Designing a minibinder against a DUF493 domain-containing protein

An isoleucine ends the target chain, placing a greasy side chain at the tip of its last strand. The target is a DUF493 domain-containing protein, possibly just one domain of it, and the binder has 90 residues. All structures and binding outcomes here are computed predictions, not measurements.

Target sequence: MDLQQQNDKIIFPISFKLKIISIIYDTDKSAFDRFDNILDSRGINHSNWDSKPSSGGKYSSYRVDITVNDNETFQQLYADLGKVEGVKCVI

Starting binder: GKTIIRIKLKGLRIVLTREEGSDIWRVVIRDKKGNLLIVLLYKVDENGNVFQIYAYSPEMEEFIEKLSKEYSIEDIAKTFDRIKEIIKNQ

Co-folded model of the target and the binder:
């Protein structure tokens, strides 16, 4: 699966594993639900949530497989996620 | 004009740039050898809040693997917190 390989060209639809590095929320389910609401509001197909907490216990990588159909949705997703309190970066 | 800020952090070379009058900051992160790792865009809203609006890496999976080998999730989170704080204080 190709994820964002070229600076000036992305061919849609694109499928990849989205990674949200953030603080640790109450539970994994609450974190997944929070991000799911954003994905669902944009009509983004997604599956296979998991998480990997940091060894120090302060941060987590929340990961999900997504398929994004067009460039506008792609850009809007990053902006939506970047505004969530506690999110450090979205890759 | 534009503003250019250069940072060295944990083996990363980070360059932040903003064109005069723009609410968009471009953040370029390279390794010690000068290889491009990732480009991010941050927007500053009218209240001074800073949030990411874009990310691009030539080889995203390779970038994540390399980061995971050399940097903890804590180090990554702190690096991006520092970037946002620098932008907010401009």
């Amino acid at each position: 699966m190709d994820l964002q390989q070229q600076n000036d060209k992305i061919i849609f639809p694109i499928s990849f594993k989205l990674k949200i590095i953030s603080i640790i929320y109450d539970t994994d389910k609450s974190a997944f639900d929070r991000f799911d609401n954003i994905l669902d509001s944009r009509g983004i197909n997604h599956s296979n949530w998991d998480s990997k907490p940091s060894s120090g216990g302060k941060y987590s990588s929340y990961r999900v497989d997504i398929t994004v159909n067009d460039n506008e949705t792609f850009q809007q997703l990053y902006a939506d996620l970047g505004k969530v309190e506690g999110v450090k970066c979205v890759i | 004009g534009k503003t250019i800020i250069r940072i060295k952090l944990k083996g990363l070379r980070i360059v932040l740039t903003r064109e005069e009058g723009s609410d968009i900051w471009r953040v370029v992160i390279r390794d010690k050898k000068g290889n491009l790792l990732i480009v991010l865009l941050y927007k500053v809203d009218e209240n001074g809040n800073v949030f990411q609006i874009y990310a691009y890496s030539p080889e995203m999976e390779e970038f994540i693997e390399k980061l995971s080998k050399e940097y903890s999730i804590e180090d990554i989170a702190k690096t991006f917190d520092r970037i946002k704080e620098i932008i907010k204080n401009q």

The binder's fifth strand meets the target's V90 and the helix carrying Y78, A79 and K83. Its two helices face the target's K19, Y59, K88, C89 and that terminal I91. Each trial makes substitutions in the best binder so far, called the reference.

1. Do I to V at position 53 and Y to F at position 54 leave predicted binding better or worse? Neither; it looks about equal. On the binder's fifth strand, the smaller V53 still rests against the target's A79. Y54 only grazes the target's N7 and Y78, while F54 leans on Q75. The binder's K84 also gains a hydrogen bond to the target's V87 backbone, yet the reference stands.

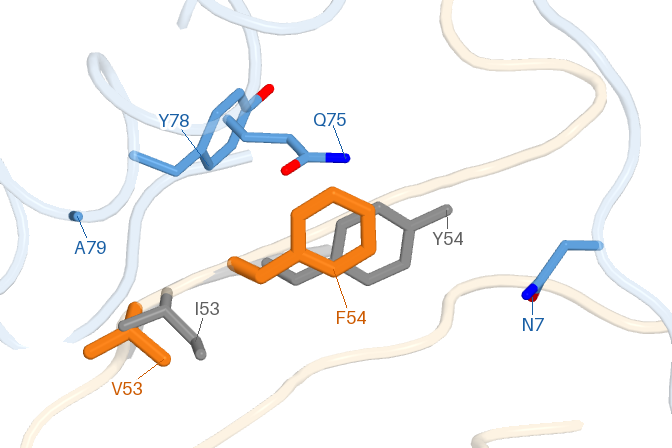
I to V at position 53 and Y to F at position 54 near the target's Q75, Y78 and A79, with old side chains gray, new ones orange and target residues blue. Throughout, dashed lines are the polar contacts of just the one model drawn; some don't hold up in repeat predictions, and the text doesn't count them.

2. Can I to V at position 53, on its own, out-bind the reference? No, the predictions tie. Valine keeps the contact with the target's A79 and adds L3, so either branched hydrophobic residue seems to serve. Isoleucine stays.

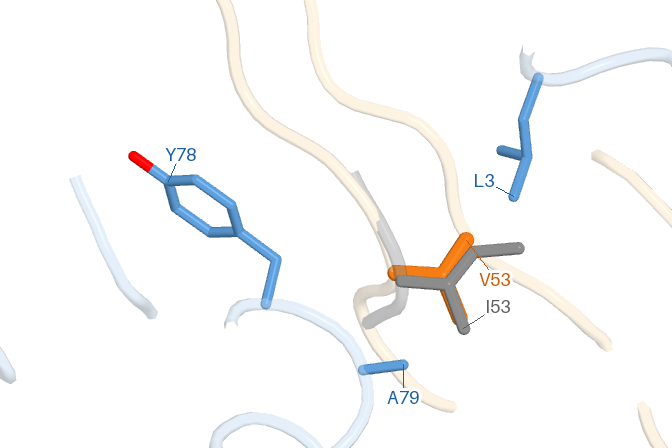
I to V at position 53, with the target's L3, Y78 and A79.

3. Were the binder to carry T to I at position 79 and F to Y at position 80, how would it fare? Likely worse than the reference, with no reliable placement on the target. In the reference's second helix, T79 has no lasting target contact and F80 lies against the target's C89. A hydroxyl may be unwelcome in that nonpolar contact, but the two substitutions cannot be separated.

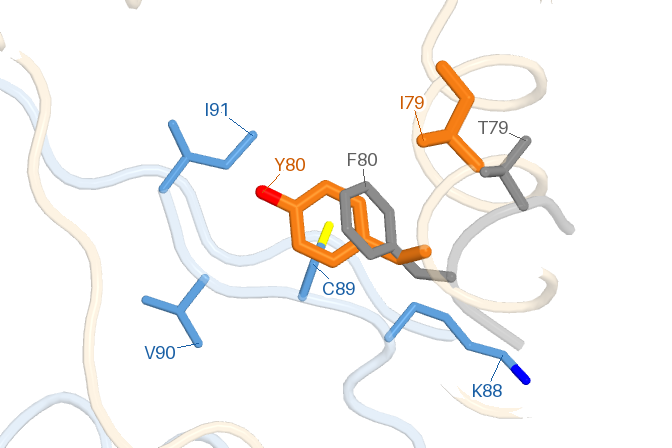
T to I at position 79 and F to Y at position 80, with the target's K88 through I91.

4. What happens with E to F at position 74? Predicted binding gets weaker, and the model cannot settle how the chains meet. The binder's E74, on its second helix, lies against the target's Y59 beside a loop of serines and glycines. A rigid aromatic ring may fit poorly next to that polar loop.

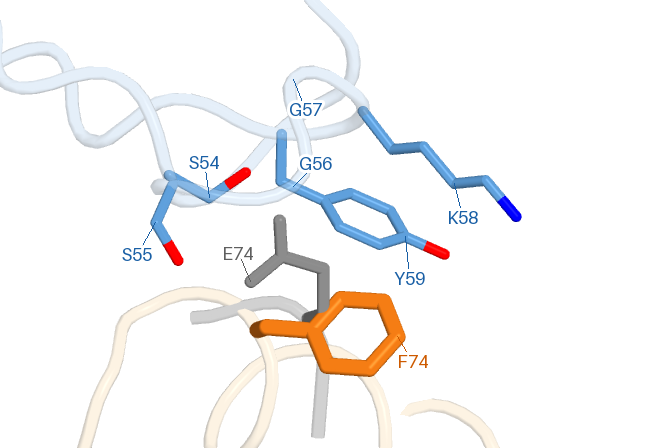
E to F at position 74, with the target's S54 through Y59.

5. Do Q to S at position 52, Y to L at position 56 and E to M at position 74 help or hurt? Predicted binding is far worse, with no trustworthy arrangement. The reference's Q52 touches the target's V90 and hydrogen-bonds to its backbone, while Y56 meets Q6 and E74 meets Y59. Serine may be too short to stand in for glutamine, though any of the three could be responsible.

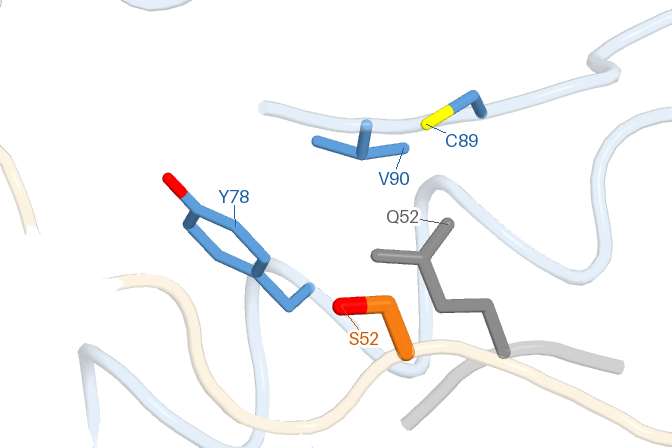
Q to S at position 52, with the target's Y78, C89 and V90.

6. Can a variant with F to S at position 51, Q to E at position 52 and Y to A at position 54 out-bind the reference? No, it is predicted to fall far short, and its placement is uncertain. The fifth strand gives up two rings, including the one against the target's K83. Glutamate also lacks the amide hydrogens that could bond to the target's V90 backbone. Each loss is a plausible cause.

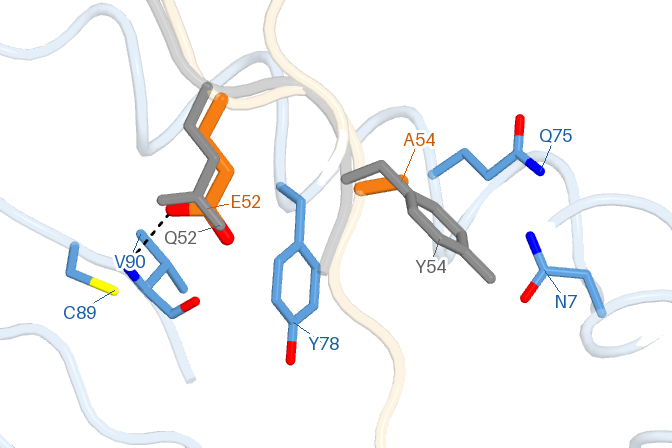
Q to E at position 52 and Y to A at position 54, with the target's Q75, Y78 and V90.

7. Were the binder to carry Y to I at position 54 and K to R at position 78, how would it fare? Likely on par with the reference, which stays. Like the tyrosine, I54 only brushes the target, here at F74, Q75 and Y78. The binder's R78 loses lysine's faint touch on the target's Y59, and its K84 gains a hydrogen bond to the K88 backbone. Swapping such marginal contacts seems to cost little.

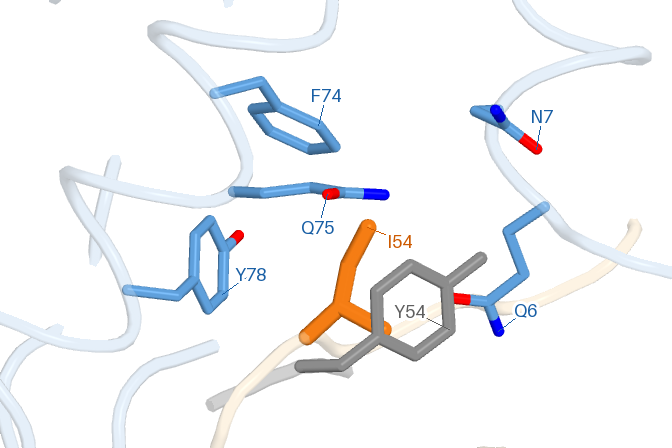
Y to I at position 54, with the target's F74, Q75 and Y78.

8. What happens with E to Q at position 74 and D to K at position 81? Predicted binding gets far weaker, and no dependable complex emerges. In the reference, E74 lies on the target's Y59 and D81 forms a salt bridge with its K88. Lysine at 81 would set one positive charge against another, a likely but unproven cause.

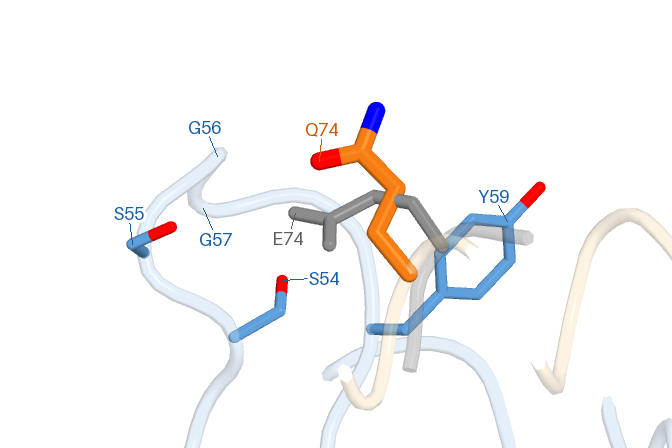
E to Q at position 74, with the target's S54 through G57 and Y59.

9. Do Y to F at position 42 and K to E at position 78 leave predicted binding better or worse? Better, and this becomes the reference. The substituted residues explain little: position 42, on the fourth strand, has no lasting target contact either way, and position 78 still only grazes the target's Y59. Elsewhere, the binder's Y54 gains the target's L3, and its K84 bonds to the backbone of V87 and K88. The effect may be indirect.

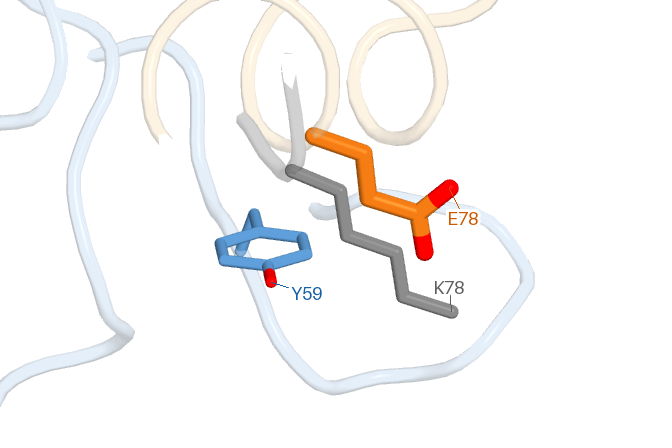
K to E at position 78, with the target's Y59.

10. Can E to Q at position 74 alone out-bind the new reference? No, it is predicted to tie and is not kept. Glutamine lies against the target's Y59 as glutamate does, so the charge seems dispensable. That points to the lysine at 81 as the trouble in trial 8, although the reference has since changed.

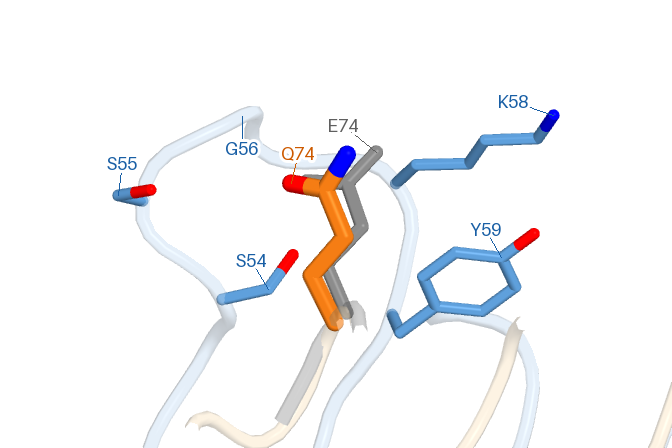
E to Q at position 74, with the target's S54, K58 and Y59.

11. Were the binder to carry F to W at position 51, how would it fare? Likely worse than the reference. The larger ring keeps the target's K83 and adds G82, and the binder's E61 gains a hydrogen bond to the K17 backbone. However, the binder's I73 loses the target's Y59 and S60, and D81 no longer presses against K88. The bulk may shift the second helix out of position.

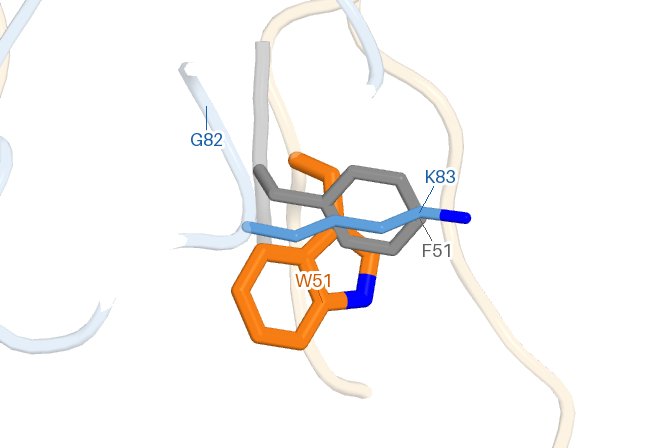
F to W at position 51, with the target's G82 and K83.

12. What happens with I to E at position 64, A to S at position 77 and F to W at position 80? Predicted binding weakens. E64, on the first helix, adds a salt bridge to its contact with the target's K19, and W80 reaches I91 as well as C89. But S77 only skims the target's Y59 and K88, where alanine sits snugly, and the binder's L41, Q52 and I53 lose packing against L3, V90 and A79, respectively. The losses apparently outweigh the gains.

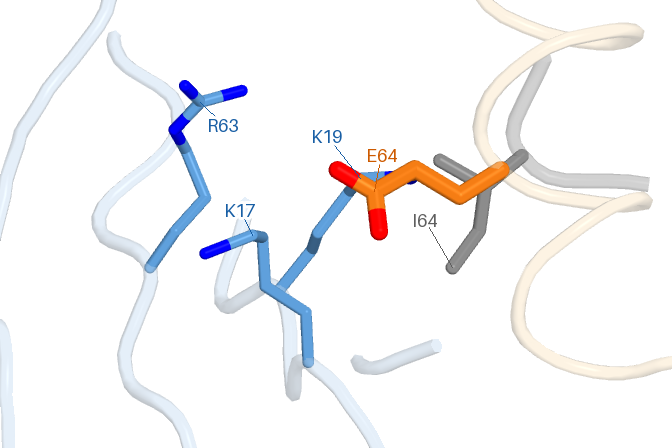
I to E at position 64, with the target's K17, K19 and R63.

13. Do Y to H at position 56, E to M at position 74 and D to V at position 81 help or hurt? Predicted binding is worse. H56 keeps the contact that Y56 now makes with the target's I10, and M74 touches K58 as well as Y59. V81 still meets the target's K88 but cannot form the salt bridge. That loss may matter, though the binder's Y54 also lets go of N7, and its I73 of Y59.

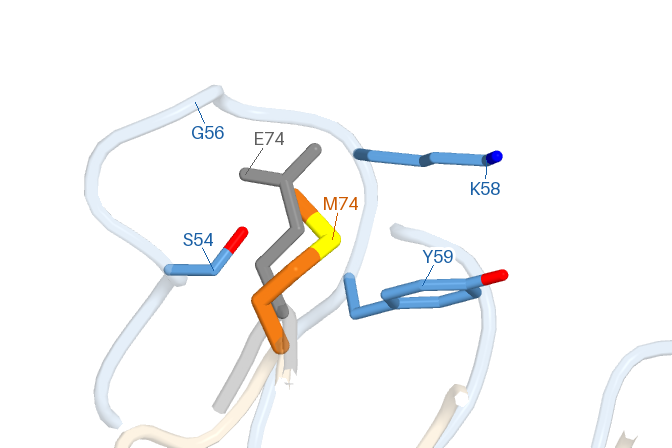
E to M at position 74, with the target's S54, K58 and Y59.

14. Can a variant with E to K at position 61, I to L at position 76 and F to L at position 80 out-bind the reference? No, it is predicted to fall short. Both leucines keep their predecessors' target partners, I21 and C89. K61 loses a faint touch on the target's F16, and the binder's Y56 loses I10, while its L40 gains C89. These modest changes reveal no clear cause.

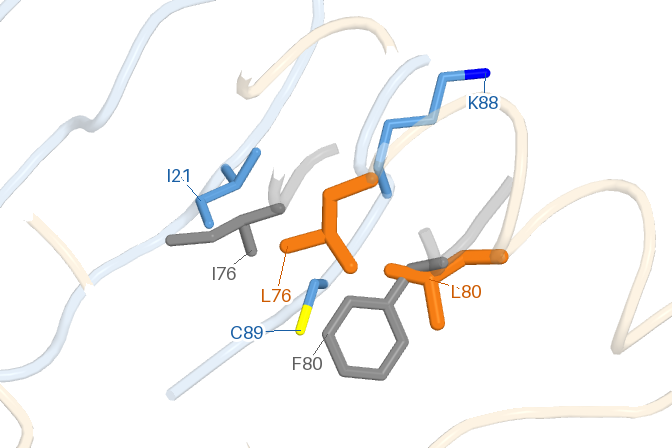
I to L at position 76 and F to L at position 80, with the target's I21, K88 and C89.

15. Were the binder to carry K to E at position 8, S to T at position 68 and E to D at position 74, how would it fare? Likely better than the reference, which it replaces. Position 8 has no lasting target contact, and T68 rests against the target's K19 where serine forms a hydrogen bond. D74 keeps the target's Y59 and adds hydrogen bonds to S54, S55 and the G56 backbone. The shorter acid seems well placed for this loop, but no trial tests it alone.

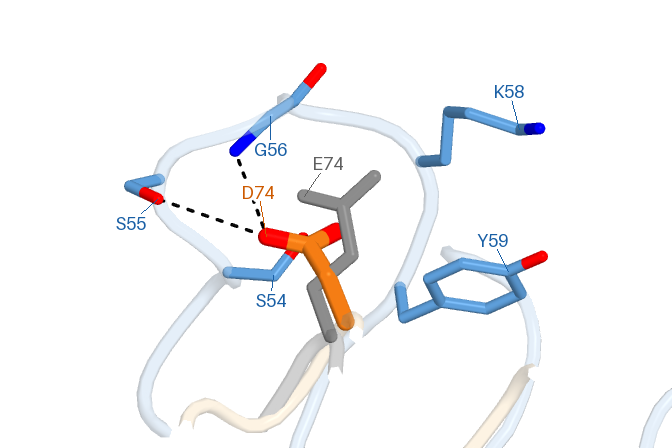
E to D at position 74, with the target's S54, S55, G56 and Y59.

16. What happens with I to W at position 38? Predicted binding gets far weaker. This fourth-strand position still touches the target's I91, but the binder's Y54 loses the target's F74, and its I73 loses Y59. New contacts, binder R26 with target M1 and a salt bridge from binder E78 to target K58, do not compensate. Tryptophan probably crowds I91 and displaces the binder.

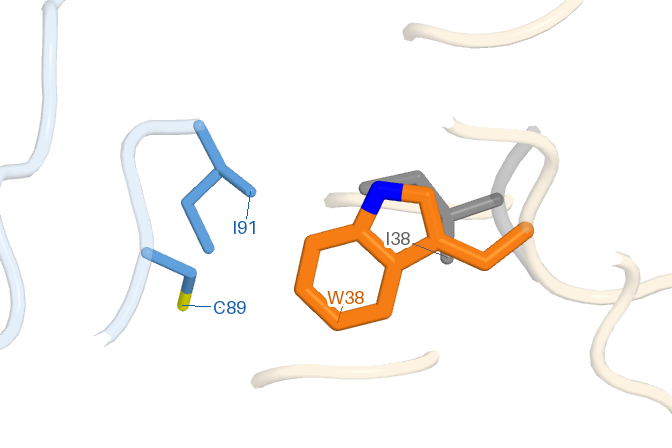
I to W at position 38, with the target's C89 and I91.

17. Does K to R at position 84 leave predicted binding better or worse? Better, and it is kept. Arginine, on the second helix, retains lysine's hydrogen bonds to the backbone of the target's V87 and K88 and also lies against K88. The binder's I64 gains contact with the target's K19. Arginine's broad, flat tip probably adds packing while still supplying hydrogen bond donors.

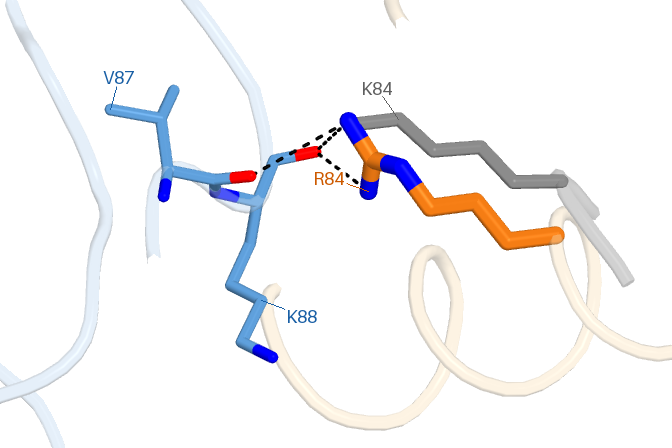
K to R at position 84, with the target's V87 and K88.

The best design combines the substitutions from trials 9, 15 and 17. It is predicted to bind far better than the starting binder, with a confidently modelled interface.

Final binder: GKTIIRIELKGLRIVLTREEGSDIWRVVIRDKKGNLLIVLLFKVDENGNVFQIYAYSPEMEEFIEKLTKEYSIDDIAETFDRIREIIKNQ

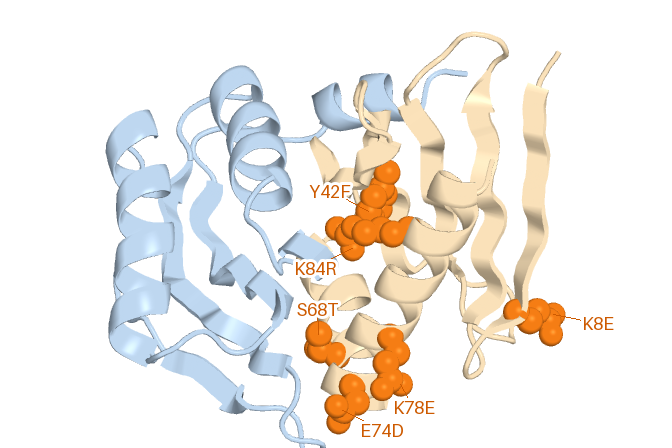
The final complex, with the target pale blue, the binder pale orange and side chains that differ from the start as orange spheres.

The predictions favor a binder that surrounds the target's last strand. Binder I38 and I64 cover I91, F80 covers C89, and Q52 hydrogen-bonds to the V90 backbone. Around the target's K88, they favor an acid at binder position 81 for the salt bridge and arginine at 84 for the neighboring backbone. Binder I73 and a small A77 fit against the target's Y59, with a short acid at 74 bonding to the adjacent loop. Along the target's helix, phenylalanine suits binder position 51, while 53 accepts isoleucine or valine and 54 tolerates some variation.

The predictions argue against tryptophan at 38 or 51 and phenylalanine at 74. With less certainty, since these come from combined substitutions, they also discourage giving up Q52, F80 or the negative charge at 81.